# Designing a minibinder for a Neisseria DUF306 protein

The target is a DUF306 domain-containing protein from Neisseria, or possibly one domain of it.

Target sequence: MKHSAILAAALLTVSAPSFAAPSGVPEGRWRITGVDGKSASGTLVFDRASSRLHADAGCNMLSAGYRVRKGRLNVSHAVTTLKACEPEVMTAEEKLSGALSAVRRYRFRETPAGAELVLADKYGKVRILAVKEAKDAPPAAETAE

Our 64-residue starting binder: PPFEFESEEIKLGKSEKEFREALKEAFEELERAIKENPNLEPQIRRLERRLEKQLRQFLRERRR

Predicted starting complex, target first:
Amino acid sequence: MKHSAILAAALLTVSAPSFAAPSGVPEGRWRITGVDGKSASGTLVFDRASSRLHADAGCNMLSAGYRVRKGRLNVSHAVTTLKACEPEVMTAEEKLSGALSAVRRYRFRETPAGAELVLADKYGKVRILAVKEAKDAPPAAETAE
Amino acid sequence: PPFEFESEEIKLGKSEKEFREALKEAFEELERAIKENPNLEPQIRRLERRLEKQLRQFLRERRR
């Protein structure tokens, strides 16, 4: 539930420093909306119990380990399936994989579509944008073959 | 999709030897796929480059 009454009451005076790393950690299912400044699609799933993430941009599935610490995110030992698909889809997967391997930071921000996960490299450059899946309910019409 | 080449993805957590063997088998499968599907060679060569990149990343992250 989104509510900001506390912010309004609290700090008349506080020009509080923005918190680049809000309280949450990456967890659950996210829909990718951007990669390296360009519109993109796909799904990014963080499984905290296994410390694994999965990324899918339409053809191959990328799987990797991840670790989080207050705004920092490390991705390790990525593996992928080896399917040949349309060249455009394969290009999108390569861009996503490259961006993901460079990610070192994460933060959350609010958007009209809800919470957004921002993944950045060690220099703070935004590499991946994603929004939380609504109620994490998978679409019933998901085409699983 | 015009071609599906499915192999078990290389699993994390195996010994370096097992990882190298799995990658060798994957490269051999990709070369075989090119012979069997010449019209898909550009796409399969892209898969080869992806695999080479993963190998380099794995070795860099695991070496001392």

The site centres on a long target loop, S76 to E86, flanked by strand residues such as R52, S63 and A64 and a helical stretch carrying M90, T91, E93 and E94. All structures and binding changes here are computed, and none is measured in the lab.

Each trial modifies the best design so far, the baseline. Our first baseline is the starting binder, which the model cannot place confidently on the target.

## Trial 1: R50M/E61A

R50 and E61 sit in the binder's second helix, with no reliable contacts to read yet. Does R50M/E61A gain or lose affinity?

Prediction: It loses affinity, and the baseline stands. Two charges are gone, but with neither design confidently placed, contacts cannot explain the loss.

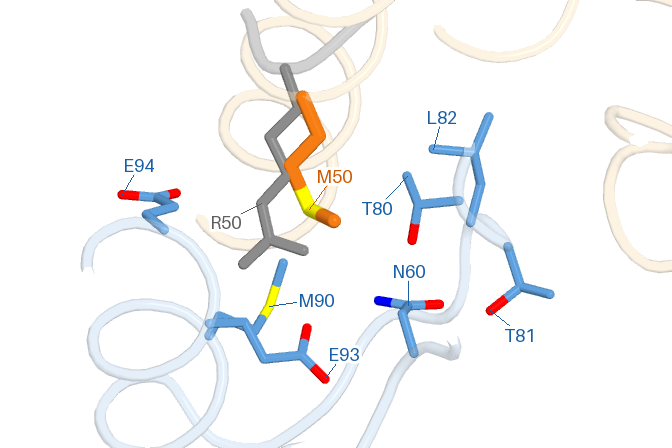
R50M near target M90, E93 and E94, with the old side chain gray, the new one orange and target residues blue. Dashes in these pictures mark polar contacts in a single prediction; a bond that most other predictions lack is treated as absent in the text.

## Trial 2: F3M/R50M

F3, in the binder's N-terminal loop, has no known partner either. Is binding lost when both it and R50 become methionine?

Prediction: Yes, binding declines, so neither substitution is kept. The pose remains uncertain, and we cannot divide the blame between them.

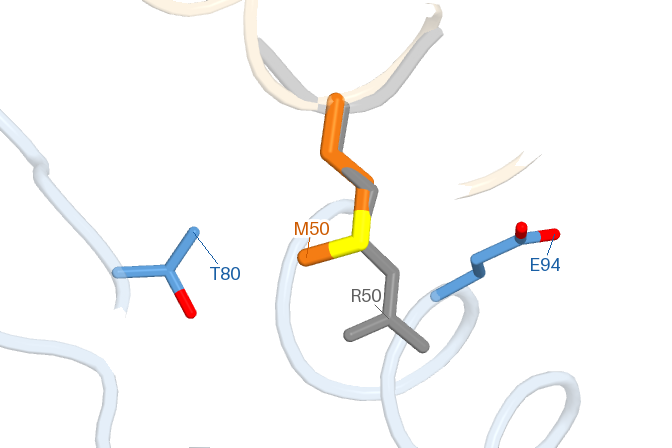
R50M with target T80 and E94, the old binder laid onto the new pose.

## Trial 3: P1V/R50M

Now R50M comes with a valine replacing the binder's first proline, whose contacts are also unknown. What happens to binding?

Prediction: Binding decreases, again without a dependable pose, and the baseline holds. R50M is common to three losses, which casts suspicion on it, but it has not been tested alone.

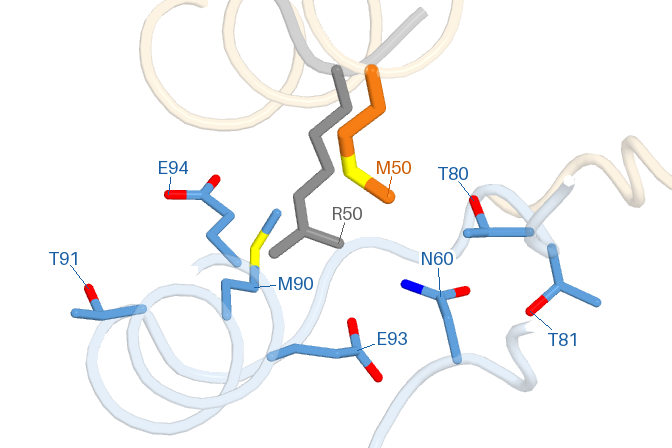
R50M among target residues including T80, M90, E93 and E94.

## Trial 4: L51M/E61K

Say we give the still unplaced second helix a more flexible hydrophobic side chain at 51 and reverse the charge at 61. Gain, loss, or no real change?

Prediction: Loss, and we discard the pair. Both variants lacking E61 have fared worse, though no trustworthy pose shows why.

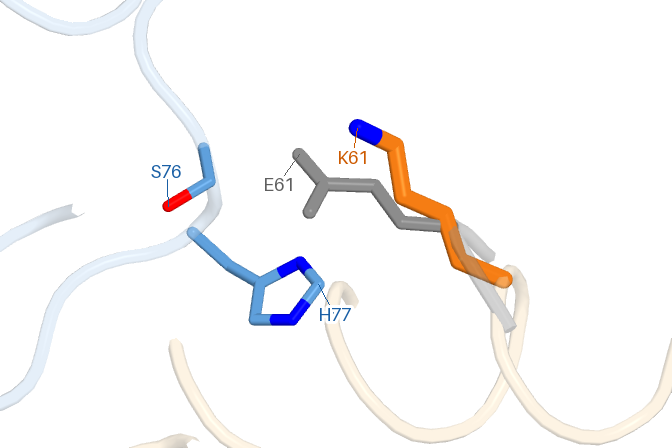
E61K beside target S76 and H77.

## Trial 5: F3W/Q54E

This pair enlarges the loop's aromatic ring and adds an acid to the second helix, at positions with no established contacts. What is the consequence for binding?

Prediction: Decline. The variant's placement is too uncertain to suggest a cause, and the starting binder remains our baseline.

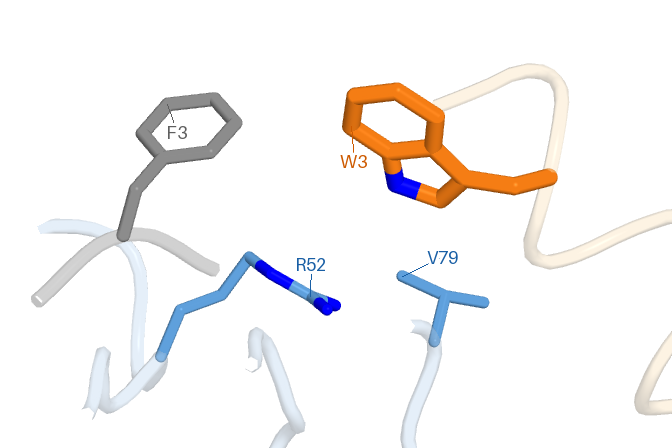
F3W with target R52 and V79, the old binder laid onto the new pose.

## Trial 6: Q57A/R62E

Q57 and R62 lie late in the second helix, their partners unknown. If we trim one and reverse the other's charge, does the binder gain or lose affinity?

Prediction: It gains affinity, and this becomes the baseline. The model now places the binder confidently, with E62 hydrogen bonding to target H77 and A57 making no lasting contact.

A carboxylate suits a histidine, which may help settle this end of the helix. Alanine also favors helices, so either substitution could contribute.

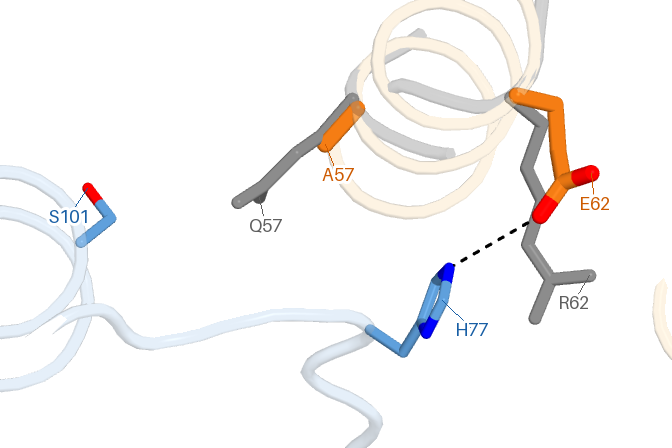
R62E and Q57A with target H77 and S101.

## Trial 7: A33G/R64Q

A33 is in the binder's first helix and R64 is its last residue. Neither keeps contact with the target. Is binding lost with A33G/R64Q?

Prediction: No, it is gained, and both substitutions carry forward. The new residues make no steady contact either, so the interface offers no explanation.

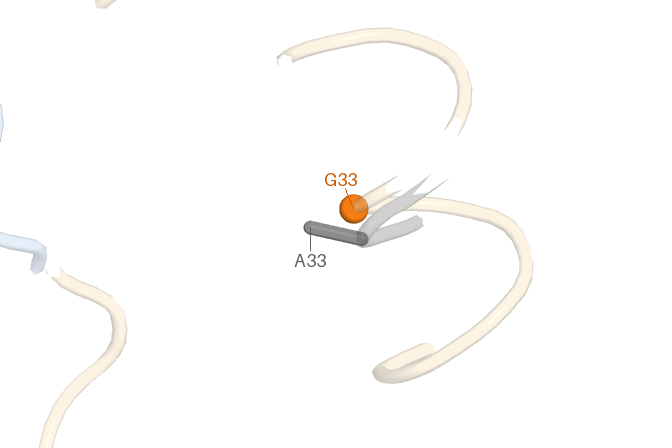
A33G, with no target residue close enough to draw.

## Trial 8: P2L/F3M

In the binder's N-terminal loop, P2 only grazes target A84, while F3 shares a backbone hydrogen bond with it. What happens to binding with P2L/F3M?

Prediction: Binding increases greatly, giving a new baseline. M3 keeps the backbone bond, while L2 adds another to A84 and rests against A84 and C85. Further along, binder S7, L12 and F19 pick up target T81, S63 and V79, respectively.

Proline has no backbone NH to donate and restricts the chain's shape, so leucine plausibly lets this segment pair better with the target loop. Still, the two substitutions arrive together, and neither can claim the gain alone.

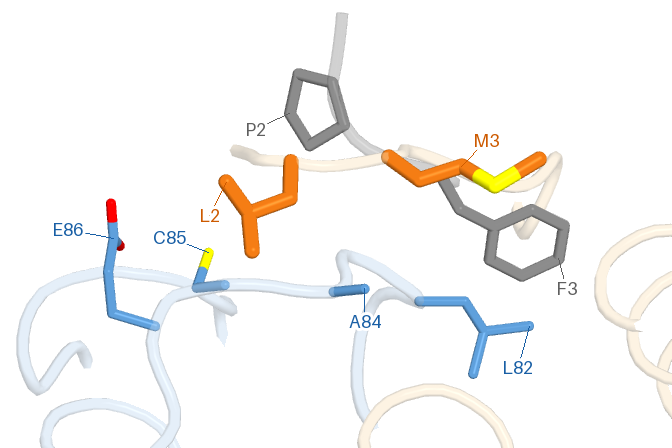
F3M and P2L along target L82, A84, C85 and E86.

## Trial 9: M3L/L47H

M3 bonds to target A84 through its backbone. L47, in the second helix, nestles against target L82, K83, A84 and M90. Say we make M3L/L47H: gain, loss, or no real change?

Prediction: A large loss, and the baseline stays. The confident pose disappears. Leucine could in principle make M3's backbone bond, so the likelier culprit is a polar histidine ring in a largely hydrophobic patch, though this pair cannot prove it.

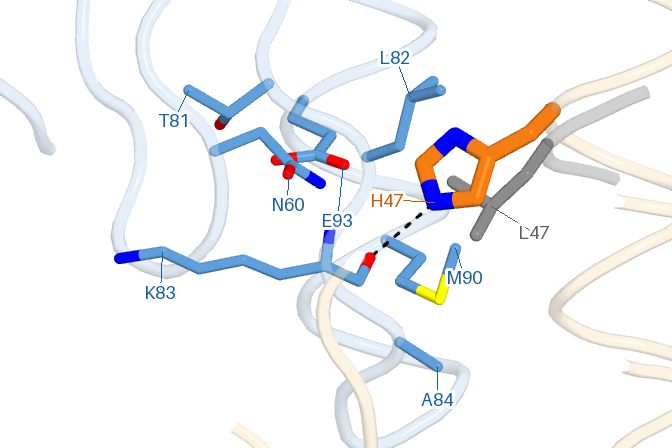
L47H facing target L82, K83, A84 and M90.

## Trial 10: L12F/E61R

Binder loop residue L12 lies against target R52, S63, A64, H77 and V79. E61 touches target S76 and H77 and hydrogen bonds to the H77 backbone. How would you describe the effect of L12F/E61R?

Prediction: Decline, so we keep the baseline. F12 retains leucine's partners and adds A78, but R61 loses steady contact. The E62 bond to H77 and the F19 contact with V79 also go.

Arginine cannot accept a hydrogen bond as glutamate does, which may loosen the helix end. The bulkier F12 could also disturb its neighbours.

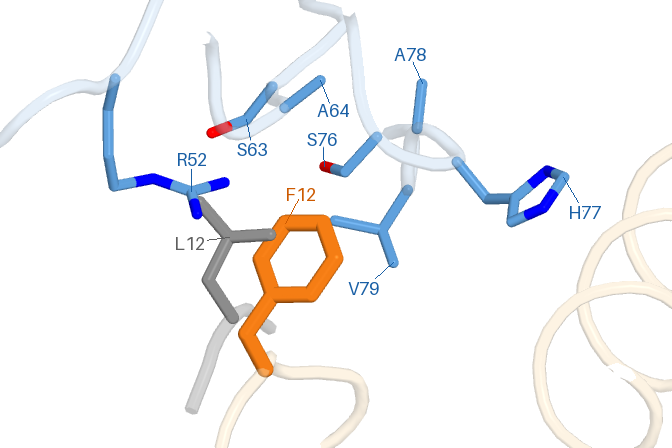
L12F among target R52, S63, A64, H77, A78 and V79.

## Trial 11: Q54N

From the second helix, Q54 touches target V79 and hydrogen bonds to T80. Asparagine offers the same amide on a chain one carbon shorter. Does Q54N gain or lose affinity?

Prediction: It loses affinity, and Q54 stays. N54 turns to target A78, touching it and bonding to its backbone. Binder A57 gains contact with H77, but S7 leaves T81 and L82, and L12 leaves S63.

The shorter side chain probably cannot reach T80, and its replacement bond does not appear to compensate.

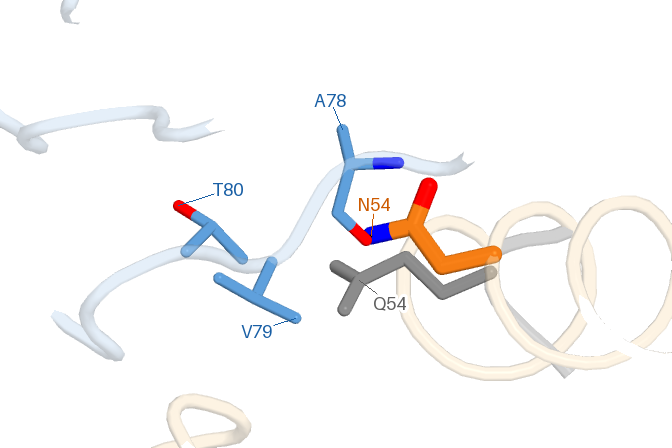
Q54N beside target A78, V79 and T80.

## Trial 12: K11M/E61R

Binder loop residue K11 just brushes target V79, while E61 holds S76 and H77. Is binding lost with K11M/E61R?

Prediction: Yes, binding declines, and the baseline is unchanged. M11 settles against V79 and T80, and Q54 reaches A78. However, R61 touches H77 without the hydrogen bond, and L12 loses S63, A64 and H77.

All four replacements of E61 so far accompany losses. That suggests the glutamate matters, although each comes with a second substitution.

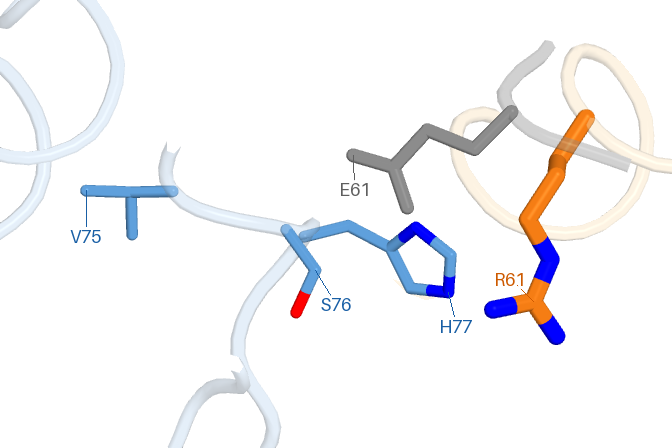
E61R next to target V75, S76 and H77.

## Trial 13: R46A

R46, in the second helix, lies against target M90, hydrogen bonds to T91 and the P87 backbone, and forms a salt bridge with E94. What happens to binding if it becomes alanine?

Prediction: Binding decreases, so R46 is retained. A46 makes only glancing contact with M90. Binder R50 also stops packing against E94, and L12 and F19 lose S63 and V79, though Q54 gains A78.

Arginine's long stem suits methionine, and its charged tip suits the nearby oxygens. Alanine can do neither job well, which probably explains the loss.

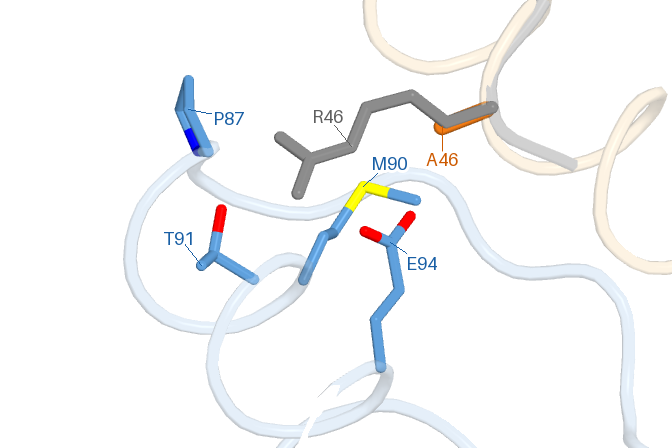
R46A opposite target P87, M90, T91 and E94.

## Trial 14: P1D/L51F

P1 rests on target K83, and L51 in the second helix meets target L82. Say we engineer P1D/L51F into the binder. Gain, loss, or no real change?

Prediction: A large loss, and we reject both. The binder can no longer be placed confidently. Aspartate might seem a natural partner for lysine, but it gives up proline's nonpolar ring, while phenylalanine may crowd L82. Either could be responsible.

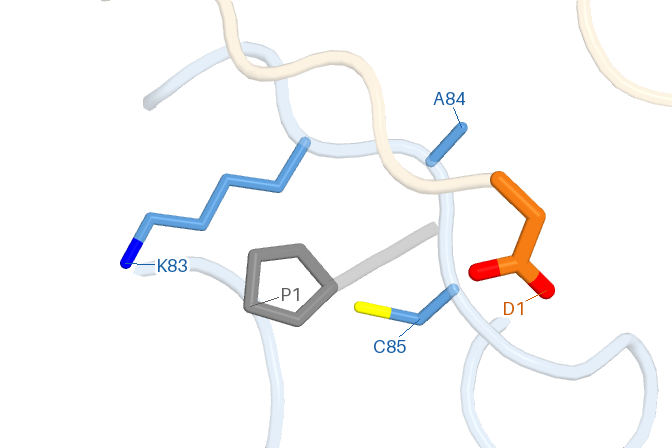
P1D near target K83, A84 and C85, the variant laid onto the earlier design's pose.

## Trial 15: L47Q

We return to L47 and its contacts with target L82, K83, A84 and M90, this time changing it alone. What does L47Q do to binding?

Prediction: Decline, and a steep one, so L47 stays. With no confident pose left, we have no new contacts to inspect. Burying a polar amide here is probably costly, and the same reasoning fits histidine in trial 9.

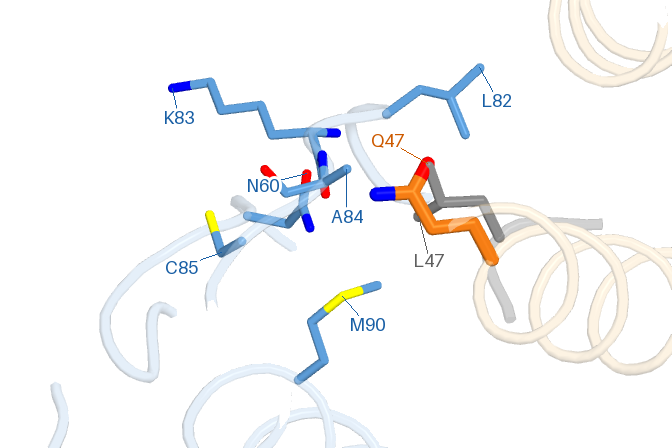
L47Q among target L82, K83, A84 and M90, the variant laid onto the earlier design's pose.

## Trial 16: L30M

L30 sits in the first helix and has no sustained contact with the target. Does L30M gain or lose affinity?

Prediction: It gains affinity, and we keep it. M30 does not engage the target either, yet binder Q54 gains A78 and A57 gains H77. The E62 bond to H77 disappears, so it seems dispensable. Repacking within the binder may shift the second helix, but the contacts do not establish a cause.

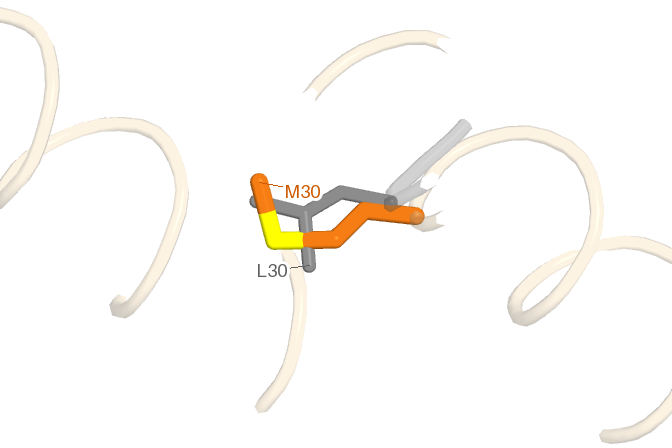
L30M, with no target residue near enough to be shown.

## What this target wants

The best design is that of trial 16, carrying P2L/F3M/L30M/A33G/Q57A/R62E/R64Q. It has a confidently modelled interface and is predicted to bind far better than the starting binder.

Final sequence: PLMEFESEEIKLGKSEKEFREALKEAFEEMERGIKENPNLEPQIRRLERRLEKQLRAFLREERQ

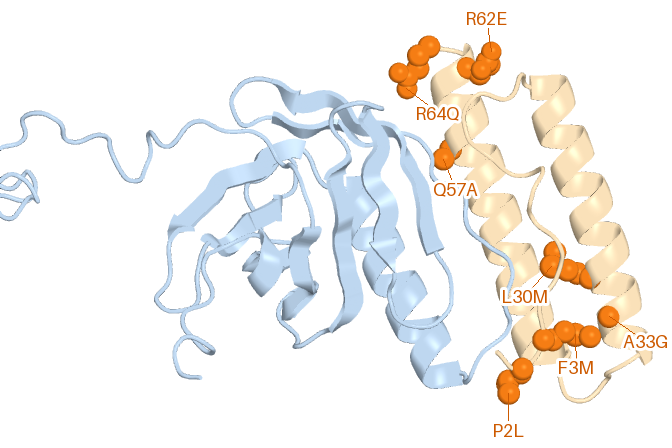
The final complex, with the target pale blue, the binder pale orange and side chains that differ from the start as orange spheres.

The predictions favor a binder whose N-terminal segment pairs with the target loop, backbone to backbone: L2 and M3 with target A84, and F5 with L82. They also favor hydrophobic cover, with binder I10, L12 and F19 around target V79, and L47 and L51 against L82. Leucine at 47 has the clearest support.

Around that core, the model prefers long polar side chains. Binder R46 and R50 lie across target M90 and reach the acids, both pairing with E94 and R50 also with E93. Q54 reaches target T80, and E61 hydrogen bonds to H77, which A57 and F58 also touch.

The predictions argue against a polar residue at 47 and against shortening R46 or Q54. On the weaker evidence of paired substitutions, they also discourage proline at 2, replacing R50 or E61, and combining an acid at 1 with an aromatic ring at 51.